# Recognition of an oxidoreductase surface by a helical minibinder

The target, an oxidoreductase from a Gammaproteobacteria bacterium (possibly a single domain): MRLITTVNGYPERQEIDSIWSGYDEPLRLDDEAPRSKAASSLQIEADALPDAFQPHLETTRLILLHLPVFTDGRPYSLAAMLRQHYRYGGEIRIFGDVRAAQLDHLHRCGINSFVLKEDQDAASALDQIGYFSKWYQPNISA

The starting binder, 65 residues long: SESPEEILYRIEEVYEEIAEAAAGDEDIIYEAFELFMEAIMEDDPEALREILEELREILEELEAQ

Predicted complex (target, then binder):
């Protein structure tokens, strides 16, 4: 799997073995019996309500969002809410139908970590992020 | 009056209808995306209502074709 990140202020590419690479296995809010509070990673589904995820935001260093299809607006709105309303400062990582052409849109919502769909060209994705970061860098983190 | 969050929810609903109705026309989808991205960054309810009306106009044009 190819991961692109901007967490260090510039685009970086990595090969990874899991969508939560660099962190512990995530707590999933769609589970009936949530895991221990010791987990430092959280996976939030597009239909999750703030009451479900808000208690975890102070301790979570990674939030995982799922993009089922690239036209689904819910993960974009959720990322923006996390940055603007909740002032979440950790890494927000998106996976699923993550296309190189959509990285600019995802980045503008406050997402700074991208697991590319397997058929995407990582070099094109890096170029697109690098180009828009040069001309457009809104700071929407706390 | 509606909160910015309630208006944004309606915007998201209309955006999803446009994505469905456009049937893979990337030009129309990108137009709607730009409005949707603008709405995500907006806190003013009046500006959000204007964006909602622009999206509704796009959807009406799609449905008239």
């Amino acid at each position: 799997m190819r991961l692109i990140t901007t967490v260090n202020g510039y685009p970086e590419r990595q090969e990874i073995d899991s969508i939560w690479s660099g962190y512990d296995e995530p707590l999933r809010l769609d589970d009936e019996a949530p895991r221990s509070k010791a987990a430092s990673s959280l996976q939030i589904e597009a239909d999750a309500l703030p009451d479900a995820f808000q208690p975890h935001l102070e301790t979570t260093r990674l939030i995982l969002l799922h993009l089922p299809v690239f036209t689904d607006g819910r993960p974009y709105s959720l990322a923006a809410m996390l940055r603007q309303h909740y002032r979440y400062g950790g890494e927000i990582r998106i996976f699923g139908d993550v296309r190189a052409a959509q990285l600019d849109h995802l980045h503008r919502c406050g997402i700074n970590s991208f697991v590319l769909k397997e058929d995407q060209d990582a070099a094109s994705a890096l170029d697109q992020i690098g180009y828009f970061s040069k001309w457009y860098q809104p700071n929407i983190s706390a | 009056s509606e909160s910015p969050e309630e208006i944004l929810y309606r915007i998201e609903e209309v955006y999803e209808e446009i994505a469905e109705a456009a049937a893979g026309d990337e030009d129309i989808i990108y137009e709607a995306f730009e409005l949707f991205m603008e709405a995500i960054m907006e806190d003013d309810p009046e500006a959000l209502r204007e964006i909602l009306e622009e999206l509704r106009e796009i959807l009406e044009e799609l449905e008239a074709q």

The target site ran from the loop residues Thr71 and Asp72 across a helical surface that included Gly73, Arg74, Tyr76, Ser77, Gln84, His105, Arg108 and Cys109. Binder helix 1 lay by the loop, and helix 2 reached across Tyr76 toward His105 and Arg108. Below, residues numbered 70 or higher belong to the target, and all others to the binder.

Every structure and binding outcome here came from computation, not experiment. Each variant was built on, and compared with, the running best, initially the starting binder.

## Helix 2 along Tyr76 and His105

The binder was changed by Ile40Val, where the isoleucine had rested against target Tyr76, Ser77 and Ala80. What followed for predicted binding was no net effect. Valine only grazed those residues, Gln84 and Cys109, while binder Tyr15 gained contact with Thr71, perhaps offsetting the looser fit. The change was not kept.

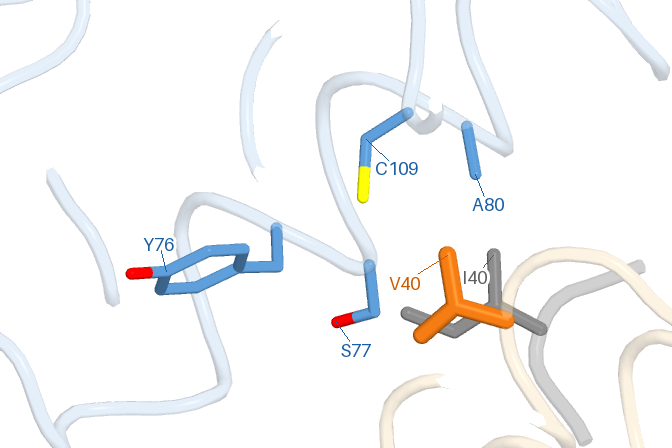
Ile40Val beside Tyr76, Ser77, Ala80 and Cys109, with the old side chain gray, the new one orange and target residues blue. Each close-up shows one of several predicted models, with close polar atoms joined by dashes; the discussion ignores those that don't recur across predictions.

Binder Glu34 formed a hydrogen bond to target His105 and a salt bridge with Arg108. With Glu34Tyr, predicted binding weakened. The variant could not be placed reliably on the target. Replacing the carboxylate with a bulky, neutral ring probably sacrificed those polar interactions, and glutamate stayed.

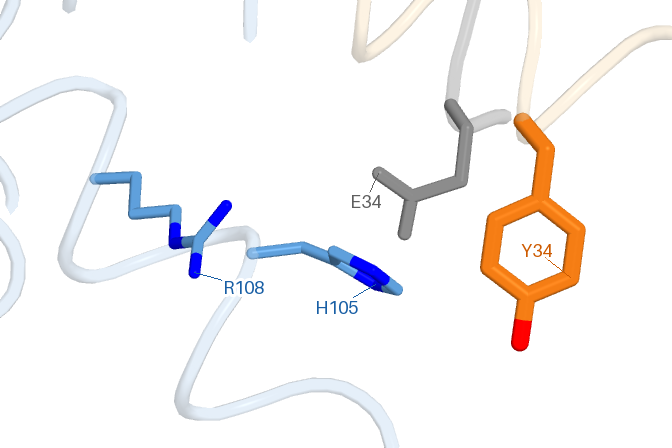
Glu34Tyr with target His105 and Arg108.

## Around Asp72 and Gly73

Binder Glu16 held its negative charge close to that of target Asp72. Binding was examined for the Glu16Asn variant, and the prediction was a large gain over the running best. Asparagine made a hydrogen bond to the Gly73 backbone, and binder Phe36 gained contact with Tyr76. The shorter, neutral amide probably both relieved repulsion and supplied a well-placed polar group. This variant became the running best.

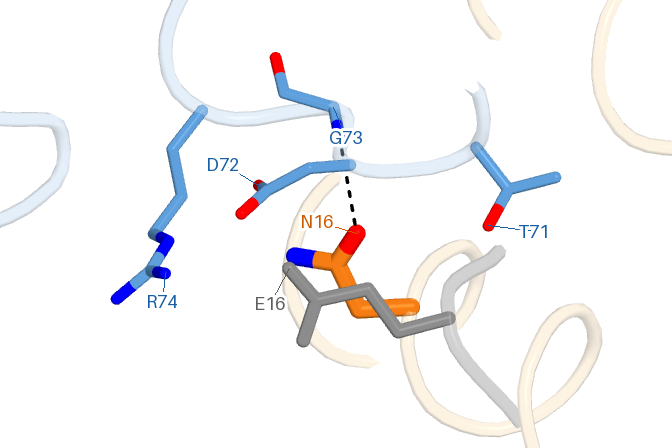
Glu16Asn with target Thr71, Asp72, Gly73 and Arg74.

Neighboring Tyr15 now lay against target Thr71 and Gly73 and hydrogen-bonded to the Thr71 backbone. For the Tyr15Arg variant, predicted binding deteriorated sharply. No dependable binding arrangement emerged. A flexible, charged chain was presumably a poor substitute for a ring that both covered the backbone and bonded to it. Tyrosine was retained.

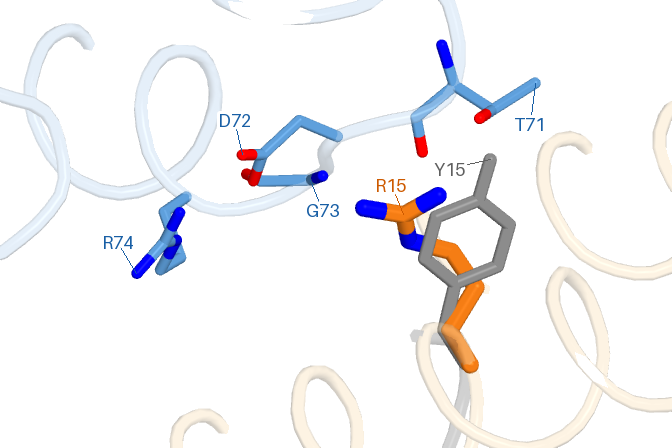
Tyr15Arg, laid onto the earlier design's pose, with target Thr71, Asp72, Gly73 and Arg74.

The binder was next changed by Phe36Trp, at a ring that touched target Gly73 and Tyr76. What followed for modelled binding was severe impairment, and the variant's position was left uncertain. Glycine, lacking a side chain, lets a ring approach the backbone closely, so there may have been no room for the larger indole. Phenylalanine stayed.

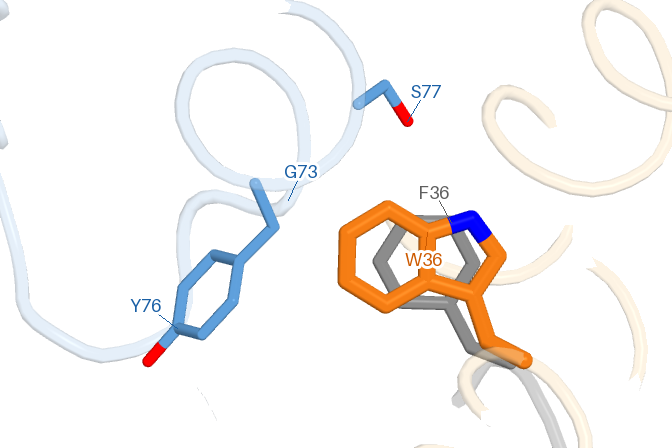
Phe36Trp with target Gly73, Tyr76 and Ser77.

## Both helices, from Thr71 to Cys109

Binder Glu12 leaned on target Arg74 and hydrogen-bonded to Ser77, while Glu34 at this stage bonded only to His105. With Glu12Asp + Glu34Met, predicted binding weakened greatly. Aspartate kept the Ser77 bond but lost Arg74, and methionine touched His105 without a hydrogen bond. Either loss could have been responsible, and neither change was kept.

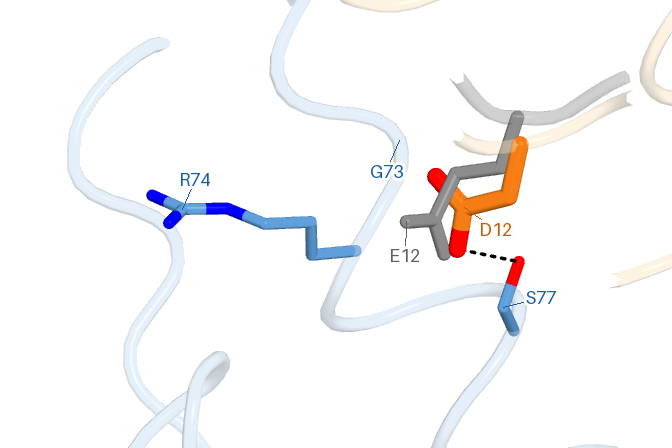
Glu12Asp with target Gly73, Arg74 and Ser77.

The variant Glu12Lys + Phe33Tyr altered the same glutamate and a ring set against target Tyr76 and His105. Its computed binding showed a loss relative to the running best. The binder shifted: Lys12 met Tyr76 and Ser77, while Tyr33 moved to Phe70, Thr71 and Gln102, hydrogen-bonding to the last. Asn16 traded its Gly73 backbone bond for one to the Arg74 backbone, Glu34 lost its His105 bond, and Met37 left Cys109. The new contacts apparently did not repay the old, and the pair was dropped.

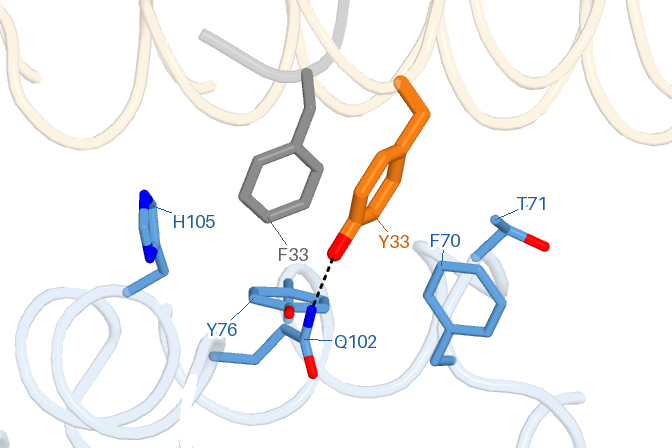
Phe33Tyr with target Phe70, Thr71, Tyr76, Gln102 and His105.

Binder Ala19 just brushed target Thr71, and Ile40 now sat against Tyr76 and Cys109. For the Ala19Val + Ile40Ala variant, predicted binding deteriorated heavily, with no trustworthy placement. Valine may have crowded the loop, or alanine may have cut more nonpolar surface from position 40 than the earlier valine had. Both changes were discarded.

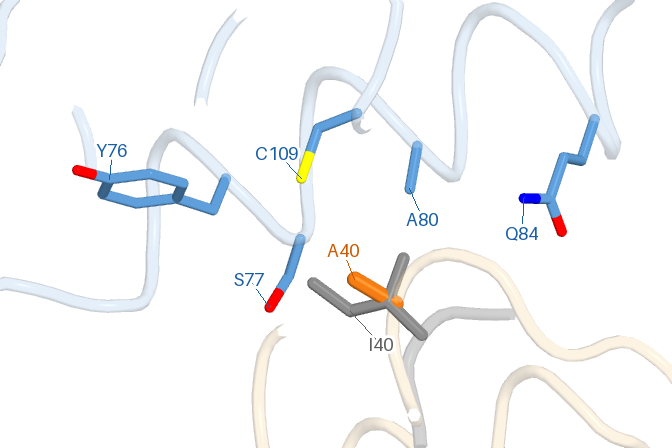
Ile40Ala with target Tyr76, Ser77, Ala80, Gln84 and Cys109.

The binder was then changed by Met41Phe, where methionine had lain against target Arg108. What followed for predicted binding was enhancement. Phenylalanine kept that contact and also reached Cys109. A flat aromatic ring can lie along an arginine side chain, and its breadth and rigidity probably suited this patch. The variant, carrying Asn16 and Phe41, became the running best.

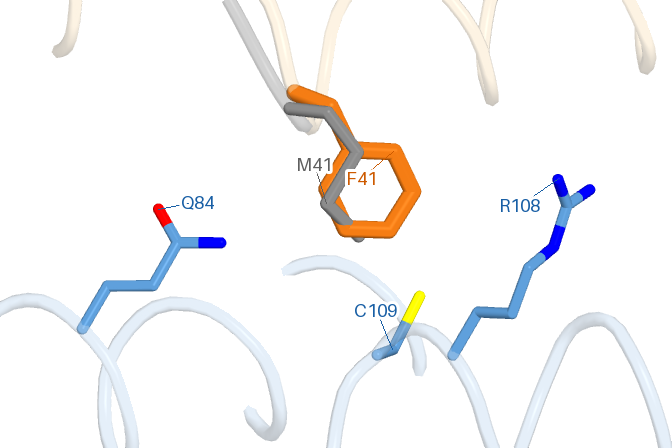
Met41Phe with target Gln84, Arg108 and Cys109.

Glu12 still engaged target Arg74 and Ser77, while binder Ile29 made only glancing contact with Thr71. With Glu12Tyr + Ile29Leu, modelled binding weakened markedly, and no clear docking position was found. Tyrosine may have been too bulky beside Arg74, but its effect could not be separated from leucine's. Neither was adopted.

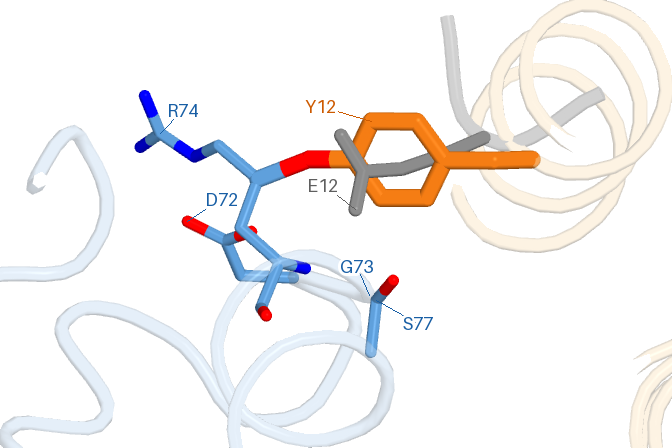
Glu12Tyr with target Asp72, Gly73, Arg74 and Ser77.

## The His105 and Arg108 face

Phe33Ile + Glu34Pro replaced the ring touching target Tyr76 and His105 along with the glutamate bonded to His105. When binding was examined, the prediction was a large loss relative to the running best. Ile33 reached only His105 and Pro34 made no lasting contact, although binder Glu26 gained a salt bridge with Arg99. Besides the lost contacts, proline lacks a backbone NH and may have strained helix 2. The pair was set aside.

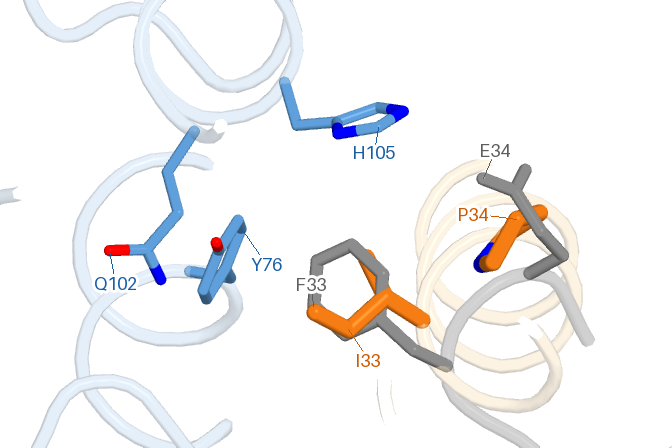
Phe33Ile + Glu34Pro with target Tyr76, Gln102 and His105.

Phe33Ile + Phe41Ser removed that same ring and the one lying on target Arg108 and Cys109. For this variant, predicted binding deteriorated steeply. Ile33 again touched only His105, and Ser41 had no stable partner. New contacts of Glu26 with Arg99, Ile29 with Phe70 and Tyr30 with Ala101 seemingly could not compensate. The share owed to each change was unclear, and both rings stayed.

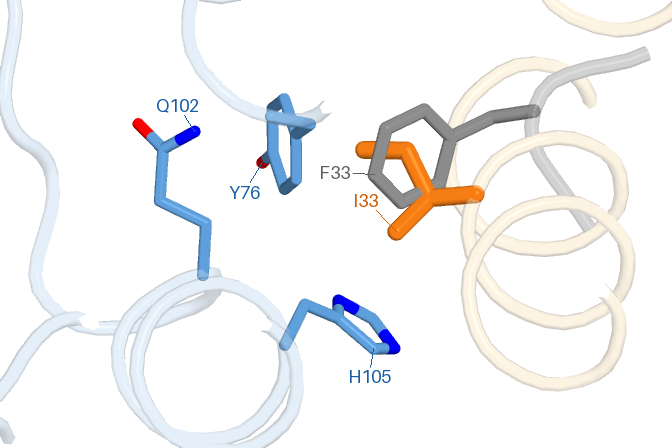
Phe33Ile with target Tyr76, Gln102 and His105.

The binder was changed by Phe41Leu alone, again at the contact with target Arg108 and Cys109. What followed for computed binding was severe impairment. Leucine scarcely reached Arg108 and lost Cys109, while binder Glu5 gained a hydrogen bond to His85. Since phenylalanine had also outperformed methionine, the broad ring probably mattered more than hydrophobicity alone. Phe41 was retained.

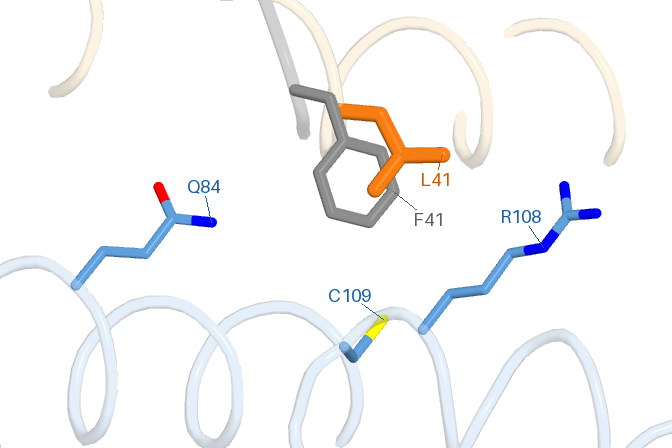
Phe41Leu with target Gln84, Arg108 and Cys109.

Phe33, against target Tyr76 and His105, was next changed on its own. With Phe33Tyr, predicted binding weakened greatly. Tyrosine touched and hydrogen-bonded to His105 but lost Tyr76, and Met37 lost Cys109. Every replacement at position 33 had given up Tyr76, suggesting that this contact was worth more than an added hydrogen bond. Phenylalanine stayed.

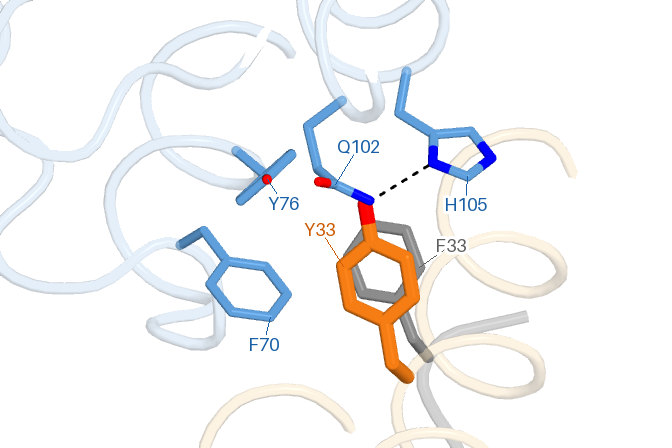
Phe33Tyr with target Phe70, Tyr76, Gln102 and His105.

## From Gly73 across Tyr76

Binder Asn16 was hydrogen-bonded to the backbone of target Gly73. Binding was examined for the Asn16Val variant, and the prediction was a large loss relative to the running best. The variant could not be positioned with any certainty. Valine is also neutral, but its side chain cannot form hydrogen bonds, so asparagine's advantage over glutamate probably went beyond charge removal. Asn16 was kept.

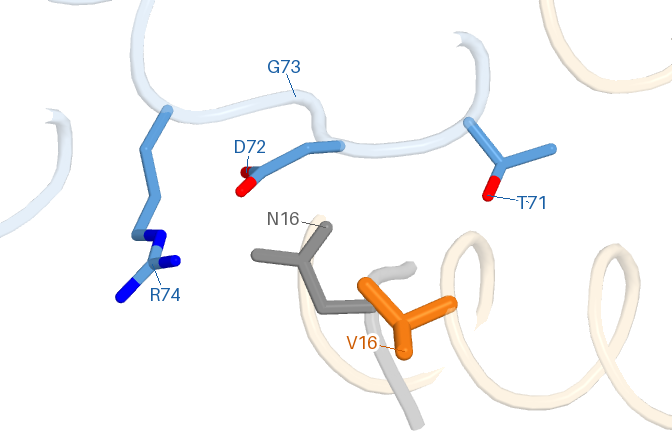
Asn16Val with target Thr71, Asp72, Gly73 and Arg74.

Binder Met37 spanned target Tyr76, His105 and Cys109. For the Met37Ser variant, modelled binding deteriorated sharply, and no reliable complex emerged. Short, polar serine presumably left a gap where the long, pliable methionine had fitted among these side chains. Methionine remained.

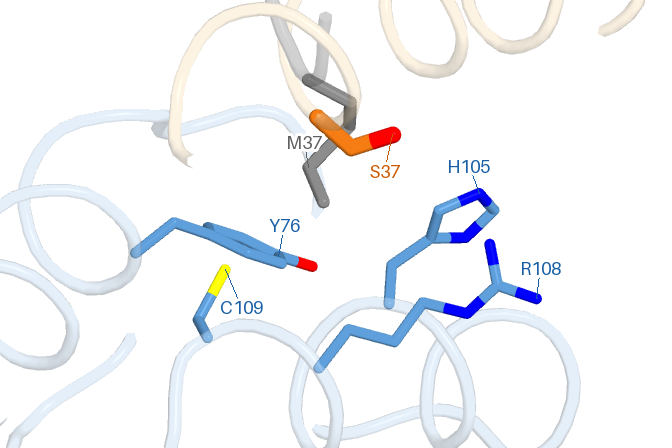
Met37Ser with target Tyr76, His105, Arg108 and Cys109.

The binder was changed by Glu12Val + Ile40Leu, where glutamate had engaged target Arg74 and Ser77 and isoleucine had touched Tyr76 and Cys109. What followed for predicted binding was enhancement. Val12 kept the Arg74 contact without the Ser77 bond. Leu40 lay against Tyr76 and Ser77 and made a backbone hydrogen bond to Gln84, and Asn16 added a bond to Asp72. The two helices may have seated more snugly, though neither change could be credited alone. This variant became the running best.

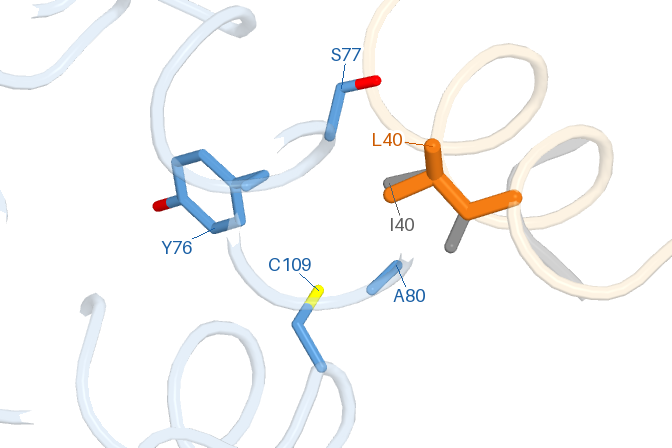
Ile40Leu with target Tyr76, Ser77, Ala80 and Cys109.

## The whole interface

The best design overall carried Glu12Val + Glu16Asn + Ile40Leu + Met41Phe. Its interface was modelled with confidence, and its predicted binding was far better than the starting binder's.

Its sequence: SESPEEILYRIVEVYNEIAEAAAGDEDIIYEAFELFMEALFEDDPEALREILEELREILEELEAQ

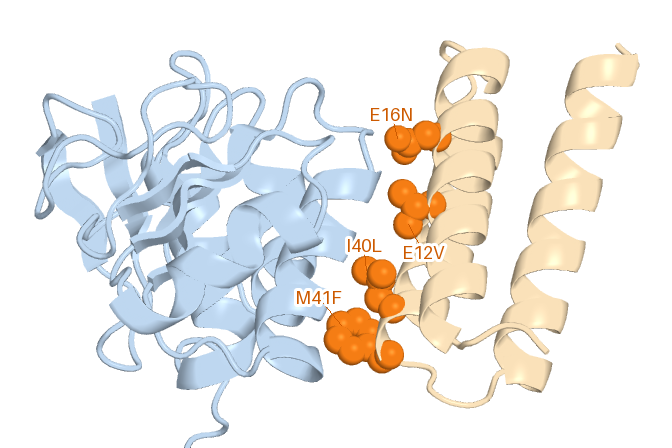
The final complex, with the target pale blue, the binder pale orange and the side chains that differ from the start as orange spheres.

On helix 1, the predictions favored precise hydrogen bonding to the target's Thr71–Gly73 stretch: Tyr15 to cover and bond to the backbone, and the neutral amide of Asn16 beside Asp72 and Gly73. Valine against Arg74 at position 12 was favored, though only in combination with Leu40.

On helix 2, they favored a nonpolar face centered on target Tyr76. Phe33 spanned Tyr76 and His105, Phe36 covered Gly73 and Tyr76, and Met37 reached across to Cys109. Position 40 took a medium-sized aliphatic side chain, and position 41 an aromatic ring against Arg108 and Cys109. Glu34 supplied a polar contact with His105.

The predictions argued against a negative or purely nonpolar side chain at position 16, arginine at 15, a hydroxyl on the ring at 33, a larger ring at 36, tyrosine at 34, a small polar residue at 37 and leucine at 41. New contacts were not enough in themselves when they came at the expense of this fitted core.